Mutating a nanobody against CyaY

The target is the iron donor protein CyaY from a Rickettsiales bacterium.

Target sequence: MSSNFLDLANKTLNEIVILLSEFDDEKFEIDFIDNNLNIEFDNGKLFIISIHEPTSQLWLSSPISGAHHFHQVLKDDLSSWQSTRNKEINLFNIIKTEIKKEINEP

Starting nanobody, numbered sequentially along the chain: DVQLVESGGGLVHPGGSLRLSCAASGRTSSISRMGWFRQAPGKDREFVAAILMRRDFTYYADSVQGRFTISRDNDKNSVYLQMNSLKPEDTAVYYCAATTGSSLGVGVRYFDYWGRGTQVTVSS

This is the structural model for those sequences.
């Protein structure tokens, strides 16, 4: 029973939605379809953040950097989602950086 | 058209609770999300909470996370805001809002329909 994971994952998606509200959102739309948080830009580029219950991970599909899998490294730290493949990559930081970069594309 | 009517506002002491209600009427089948905003005197209207009407996905402003809970009726287009552990800074006019758009954006520009508001005052 991974109810603790689902609770933390949902709170993390909440925080991502609020984080994204700080950007100029006339260039992208956020929706939630089939348990995926989708961020779609006017040029058709699509970021997808998915809850992957079998591995207790959050997955990111980025049009800039590709696929990322995140696991929580500190059980009591809501913001501790770290890439399973690169310890330098944190979920919130990569979303913030890449969305900001996409907003600023000419 | 959609019409939204809020109720449940009032005066309460710090630490108290209130439950706001919003009843939607009219062409409600196209509403994709409903939510709550608030406006304190001299400040801009700010996002409080929202709920998707087709599933139980909710999201909240950081200032109310863990204290407020948005919910909806299964059979009607009514939403509720349970406000616990109220603080003086929660004092504001609270507005019910609704949209037919698919965006989860929290700005006022994303919401098409607005109620007239209900006053919440938290004071000792």
């Amino acid at each position: 029973m991974s109810s603790n994971f689902l609770d933390l994952a949902n709170k993390t998606l909440n925080e991502i939605v609020i984080l994204l509200s700080e950007f100029d959102d006339e260039k992208f739309e956020i929706d939630f379809i089939d348990n995926n948080l989708n961020i779609e830009f006017d040029n058709g580029k699509l970021f997808i953040i998915s809850i992957h219950e079998p591995t207790s991970q959050l997955w990111l599909s980025s049009p800039i950097s590709g696929a990322h899998h995140f696991h929580q490294v500190l059980k009591d730290d809501l913001s501790s989602w770290q890439s399973t493949r690169n310890k330098e990559i944190n979920l919130f930081n990569i979303i913030k950086t890449e969305i900001k970069k996409e907003i600023n594309e000419p | 058209d959609v019409q939204l009517v809020e109720s449940g506002g009032g005066l309460v002491h710090p630490g108290g609770s209130l439950r706001l209600s919003c009843a939607a009427s009219g062409r409600t089948s196209s509403i994709s999300r409903m939510g709550w905003f608030r406006q304190a005197p001299g400040k801009d209207r700010e996002f409080v909470a929202a709920i998707l009407m087709r599933r139980d996905f909710t999201y909240y402003a950081d200032s109310v996370q863990g204290r407020f809970t948005i919910s909806r009726d299964n059979d009607k287009n009514s939403v509720y805001l349970q406000m616990n552990s109220l603080k003086p800074e929660d004092t504001a006019v609270y507005y019910c809002a609704a949209t037919t758009g698919s965006s989860l954006g929290v700005g006022v520009r994303y919401f098409d329909y607005w109620g007239r508001g209900t006053q919440v005052t938290v004071s000792s």

All structures and binding changes here are computed, and none is confirmed by measurement.

1. Q: Would ordering R109L give me a better predicted binder than the starting nanobody? A: No, a worse one. The mutation replaces a positive charge in CDR3 with a hydrophobic side chain. Neither version settles into a reliable pose, so contacts cannot explain the loss. The starting design remains the parent, the best design so far.

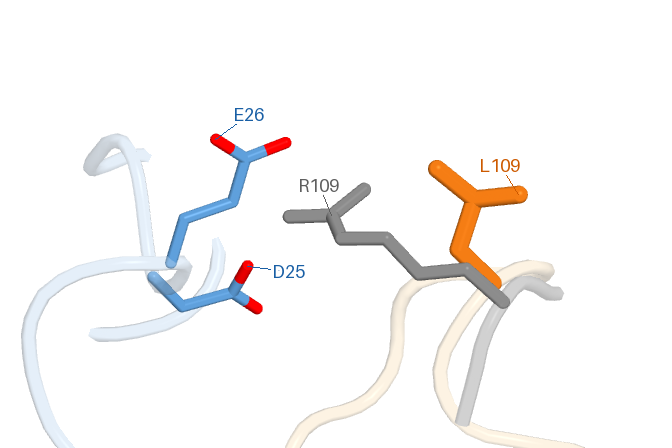
R109L near target Asp25 and Glu26, with the old side chain gray, the new one orange and target residues blue. In every panel, a dashed line is a polar contact in that particular model; the text follows the consensus of the predictions, so the two can differ.

2. Q: Is G105R, in CDR3, a predicted upgrade over the parent? A: Yes, a large one. With glycine there is no dependable pose. Arg105 hydrogen-bonds to the backbone of target Asp25 and Phe28 and lies against target Phe28 and Ile30. A long, positive side chain plausibly suits this acidic stretch and anchors the loop. This candidate becomes the parent.

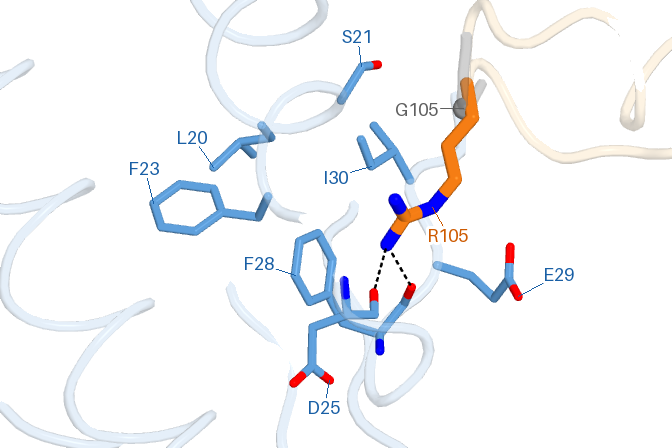
G105R with target Phe23, Asp25, Phe28 and Ile30.

3. Q: Should L104N go into the affinity-maturation round? A: No; it is predicted to undermine binding severely. In the parent's CDR3, Leu104 nestles among target Val17, Ile30, Asp31 and Phe32, and forms a backbone-to-backbone hydrogen bond with Ile30. Asparagine leaves the pose uncertain, probably because a polar amide suits this largely hydrophobic patch between helix and strand poorly.

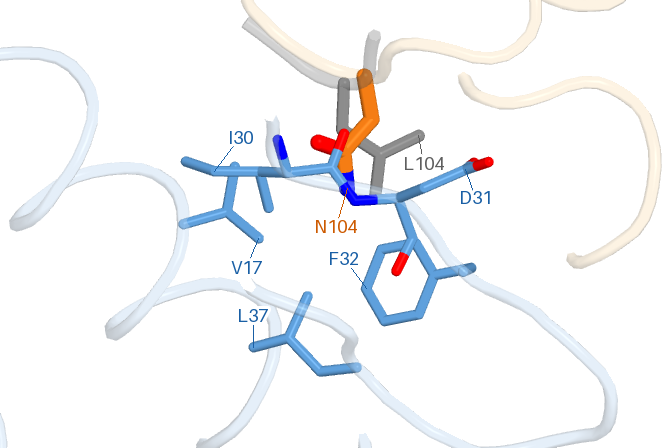
L104N with target Val17, Ile30, Asp31 and Phe32.

4. Q: Is the R109H variant worth synthesizing if my goal is tighter binding? A: Probably not; predicted binding looks about the same. Neither arginine nor histidine keeps a steady hold on the target from this CDR3 position, which may be why the swap matters little. The parent keeps Arg109.

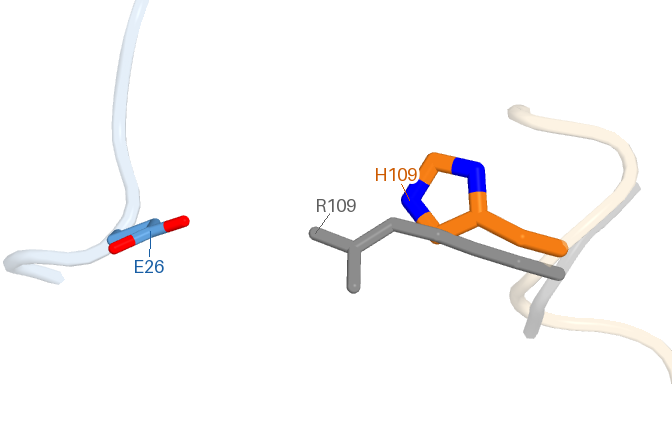
R109H near target Glu26.

5. Q: Would ordering V106L give me a better predicted binder than I have now? A: No, a far worse one. Val106 in CDR3 only grazes Ile18 and Ser21 on the target's helix, yet leucine leaves no trustworthy pose. Light contact need not mean spare room: the larger side chain may crowd the helix or disturb the loop.

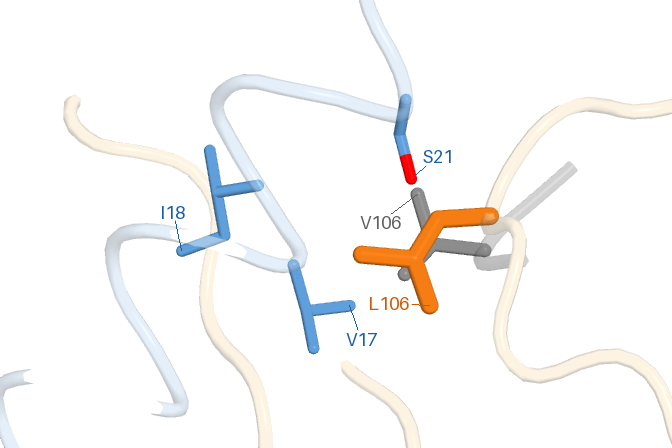
V106L with target Val17, Ile18 and Ser21.

6. Q: Is L52F an upgrade over the parent for predicted binding? A: No, it is a steep downgrade. Leu52 in CDR2 rests on target Phe32, while the phenylalanine candidate has no well-defined pose. Both side chains are hydrophobic, so the bulk and rigidity of the ring are the likely trouble.

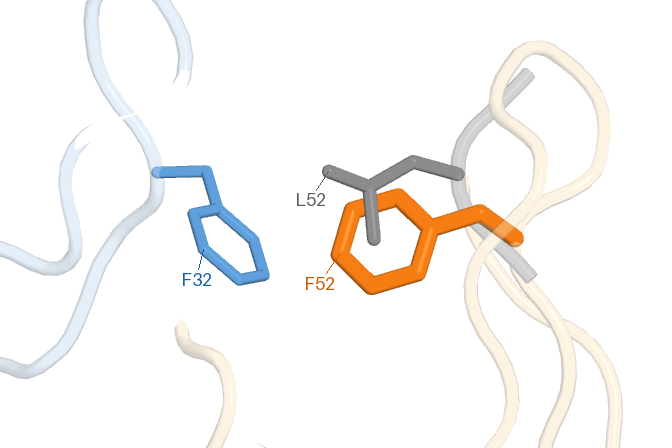
L52F with target Phe32.

7. Q: Should S102D go into the affinity-maturation round? A: Optional; predicted binding seems unaffected. Ser102 in CDR3 brushes target Ile30 and Asp31. Aspartate puts a like charge near Asp31, while the binder's Arg105 gains a hydrogen bond to the backbone of target Phe23. These effects may offset each other, or both may be minor. The parent is unchanged.

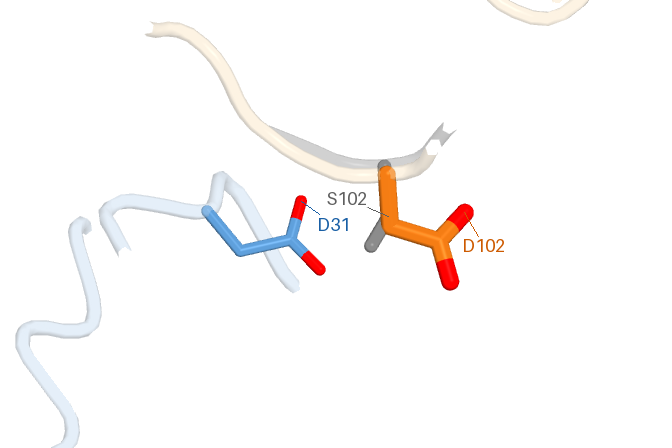
S102D with target Asp31.

8. Q: Is R55T worth synthesizing for tighter binding? A: Probably not; the prediction hardly moves. Arg55 in CDR2 leans on target Phe32, which the shorter threonine only skims. Arginine's charge and packing apparently add little here, and the mutation is not carried forward.

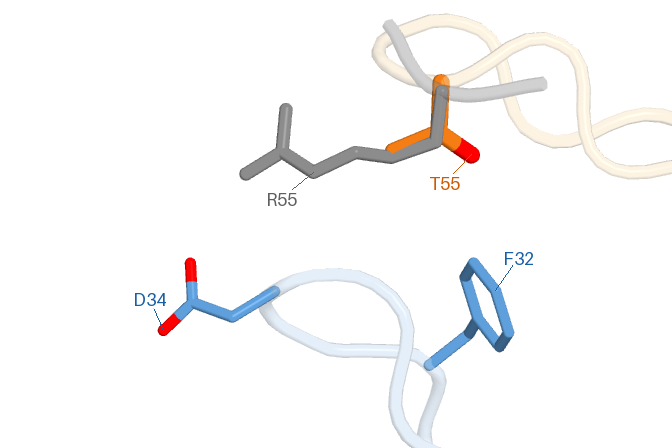
R55T with target Phe32 and Asp34.

9. Q: Would ordering R105D get me a better predicted binder? A: No, a much worse one. Arg105 bonds to the backbone of target Asp25 and Phe28 and packs against Phe28 and Ile30; with aspartate, no reliable pose remains. The short, negative side chain cannot donate those hydrogen bonds and is probably repelled by the target's nearby acids.

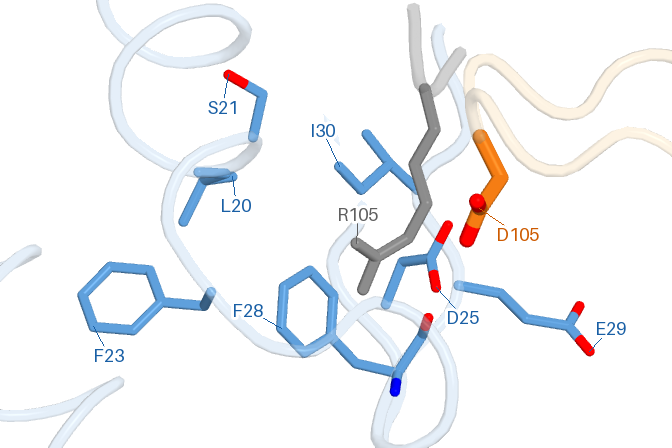
R105D with target Asp25, Phe28, Glu29 and Ile30.

10. Q: Is F57L a predicted upgrade over the parent? A: No, it is a large downgrade. Phe57 in CDR2 spans Leu13 and Val17 on the target's helix and Phe32 on its strand. The leucine candidate has no convincing pose, suggesting that hydrophobicity alone is insufficient and the ring's shape matters.

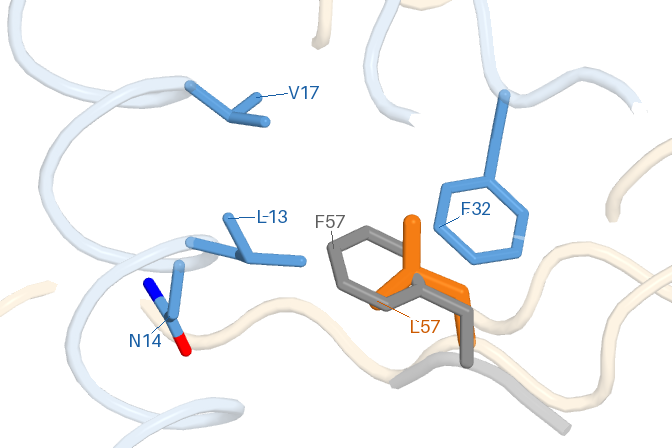
F57L, laid onto the parent's pose, with target Leu13, Asn14, Val17 and Phe32.

11. Q: Should V106Q go into the affinity-maturation round? A: No; it is expected to weaken binding greatly. Valine's light touch on target Ile18 and Ser21 gives way to an unresolved pose. Polar glutamine fares like hydrophobic leucine, which points to their greater length, or the loss of valine's branching near the backbone.

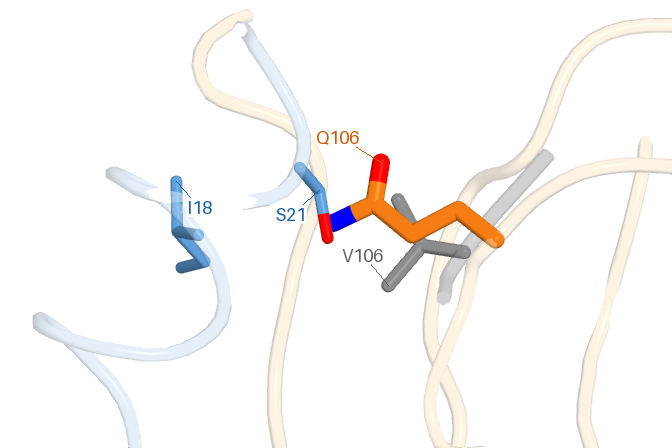
V106Q with target Ile18 and Ser21.

12. Q: Is the R105Y variant worth making if I want tighter binding? A: No, it is predicted to bind far worse. Like arginine, Tyr105 packs against target Phe28 and Ile30 and bonds to the Phe28 backbone, and it also reaches target Ser21. However, it lacks the bond to the Asp25 backbone and the positive charge. Packing alone apparently cannot replace them.

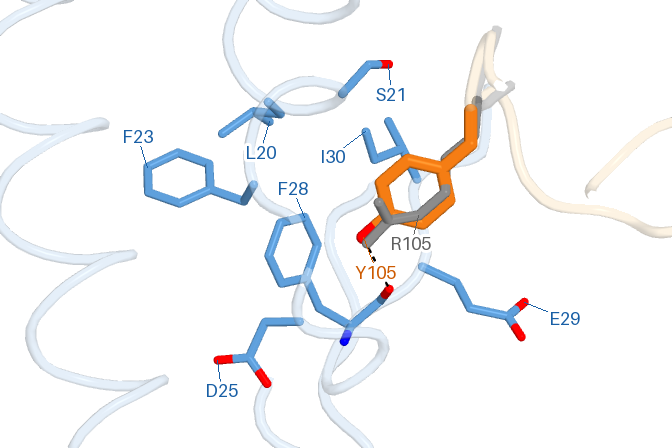
R105Y with target Ser21, Asp25, Phe28 and Ile30.

13. Q: Would ordering V106Y give me a better predicted binder? A: No, a far worse one. Where valine just meets target Ile18 and Ser21, tyrosine leaves the pose in doubt. Aliphatic, polar and aromatic replacements share this result and are all larger than valine, so limited space is a reasonable inference.

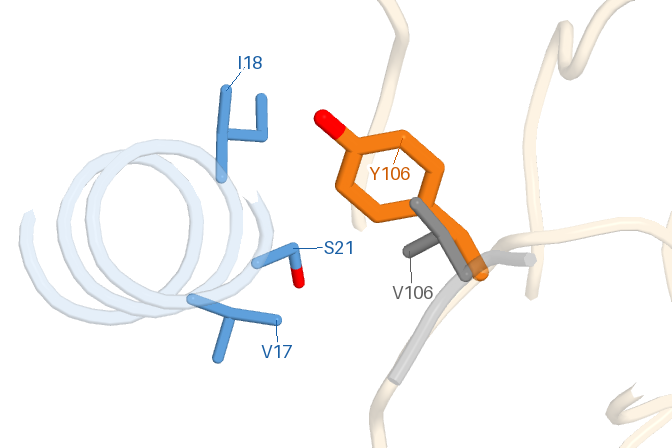
V106Y with target Val17, Ile18 and Ser21.

14. Q: Is S103K an upgrade over the parent in the predictions? A: No, it is a downgrade. Ser103 in CDR3 lightly touches target Glu29 and Ile30. Lysine lies against Glu29 without forming a salt bridge, and the binder's framework Phe47 loses its packing on target Ile18. The longer side chain may shift the binder, outweighing any charge attraction.

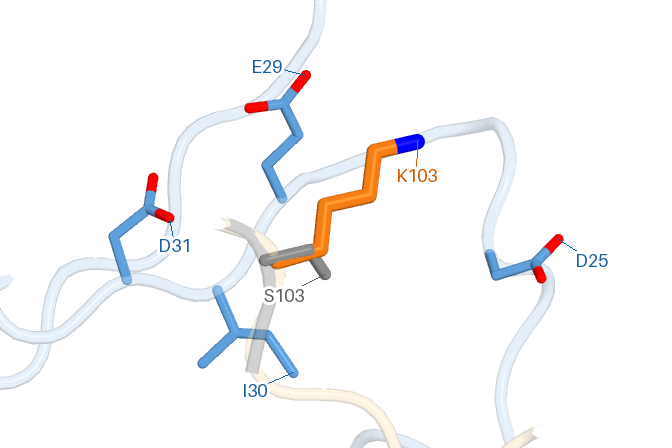
S103K with target Glu29, Ile30 and Asp31.

15. Q: Should R105N go into the affinity-maturation round? A: No; predicted binding falls sharply. Asn105 keeps arginine's bonds to the backbone of target Asp25 and Phe28, adds one to Ile30, and packs on Glu29 and Ile30 rather than Phe28 and Ile30. Elsewhere, the binder's Tyr60 and Gln65 lose hydrogen bonds to target Asn14, and its Leu104 leaves target Val17. Binder Phe57 and Thr58 pick up Asn14, and Tyr59 meets target Ile18. Since the local bonds survive, arginine's charge and reach probably matter in themselves.

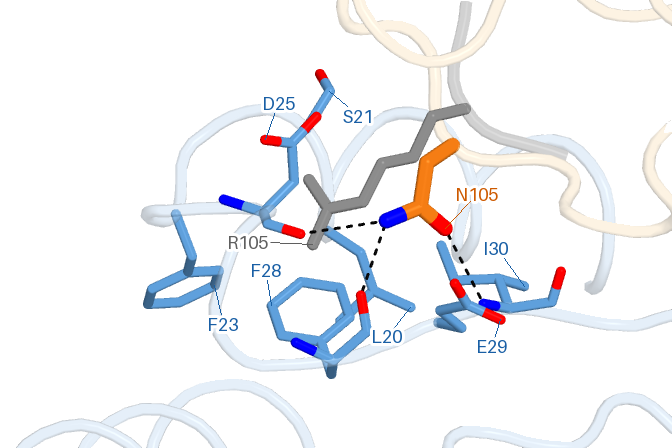
R105N with target Asp25, Phe28, Glu29 and Ile30.

16. Q: Is R55E worth synthesizing if my goal is tighter binding? A: Yes, likely so; predicted binding improves. Arg55 packs only on target Phe32, whereas Glu55 also packs on Ile33 and hydrogen-bonds to the Asp34 backbone. These additions seem to outweigh the like charge of nearby Asp34. The binder's Arg105 also trades its backbone bond with target Asp25 for one with Phe23. This candidate becomes the parent.

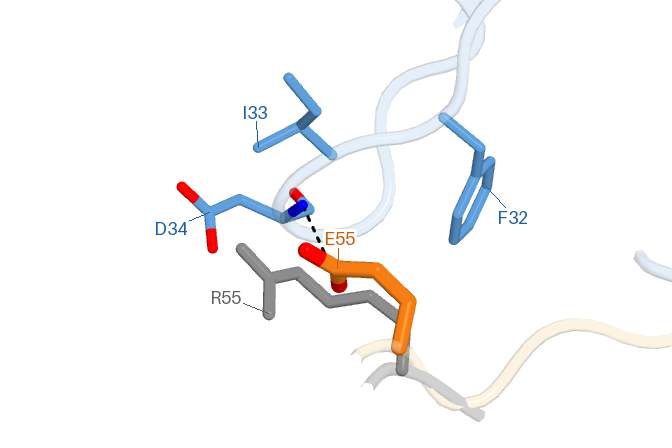
R55E with target Phe32, Ile33 and Asp34.

17. Q: Would ordering E55D give me a better predicted binder than I have now? A: No, a worse one. Aspartate keeps the charge and the packing on target Phe32 but loses Ile33 and the Asp34 backbone bond, presumably because it is a carbon shorter. Binder Phe57 also slips off target Val17. The binder's Arg54 gains a salt bridge with target Asp31 and a bond to the Phe32 backbone, apparently without making up the loss.

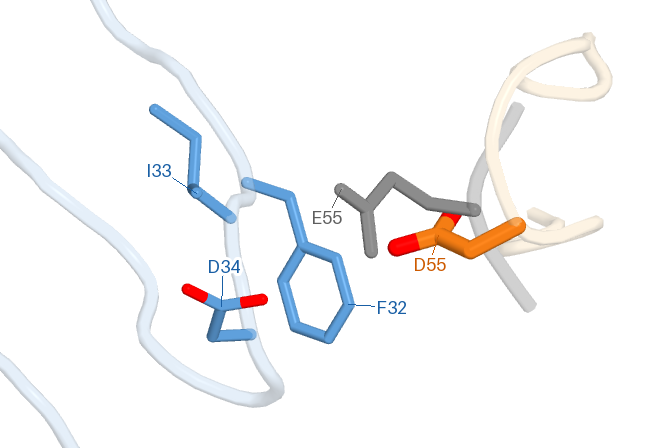
E55D with target Phe32, Ile33 and Asp34.

18. Q: Is F57Y a predicted upgrade over the parent? A: No, it is a downgrade. Tyrosine keeps phenylalanine's contact with target Phe32 but loses Leu13 and Val17, perhaps because its hydroxyl fits that hydrophobic surface poorly. Binder Glu55 loses its hold on target Ile33 and Asp34. The binder's Arg105 swaps packing on target Asp25 for a backbone bond, and its Arg109 gains a salt bridge with target Asp24. The parent keeps Phe57.

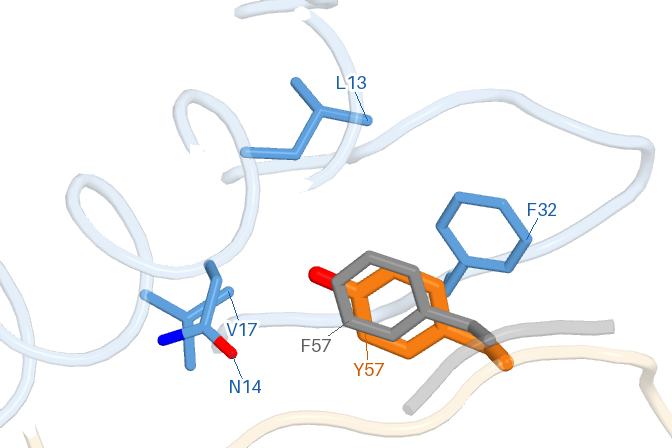
F57Y with target Leu13, Asn14, Val17 and Phe32.

The best design carries G105R and R55E. It is predicted to bind far better than the starting nanobody, and its modelled interface is moderately confident.

Final sequence: DVQLVESGGGLVHPGGSLRLSCAASGRTSSISRMGWFRQAPGKDREFVAAILMREDFTYYADSVQGRFTISRDNDKNSVYLQMNSLKPEDTAVYYCAATTGSSLRVGVRYFDYWGRGTQVTVSS

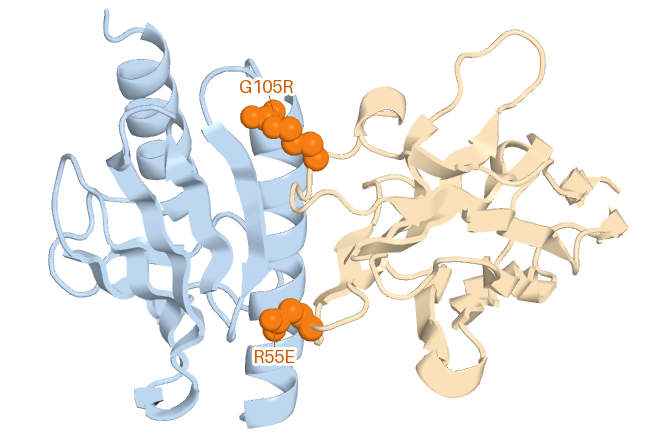
The final complex, with the target pale blue, the binder pale orange and the side chains of G105R and R55E as orange spheres.

Against this target, the predictions favor a close hydrophobic fit between helix and strand. Binder Leu104, Phe57 and Leu52 together cover target Leu13, Val17, Ile30 and Phe32. They also favor long side chains that reach the target's backbone: arginine at binder position 105, beside the acidic loop and Phe28, and glutamate at 55, beside Ile33 and Asp34.

In the final model, binder Phe47, Tyr59, Tyr60 and Gln65 add contacts along the helix, though none is tested by mutation. Binder Ser103 bonds to target Glu29, while Arg109 and Tyr110 engage target Asp25.

The predictions favor keeping binder Val106 and Ser103 small and avoiding a polar residue at 104, a ring at 52, leucine or tyrosine at 57, and shorter or uncharged replacements at 105 or for Glu55. Charge alone is a poor guide: on this acidic surface, lysine at 103 lowers predicted binding, while glutamate at 55 raises it.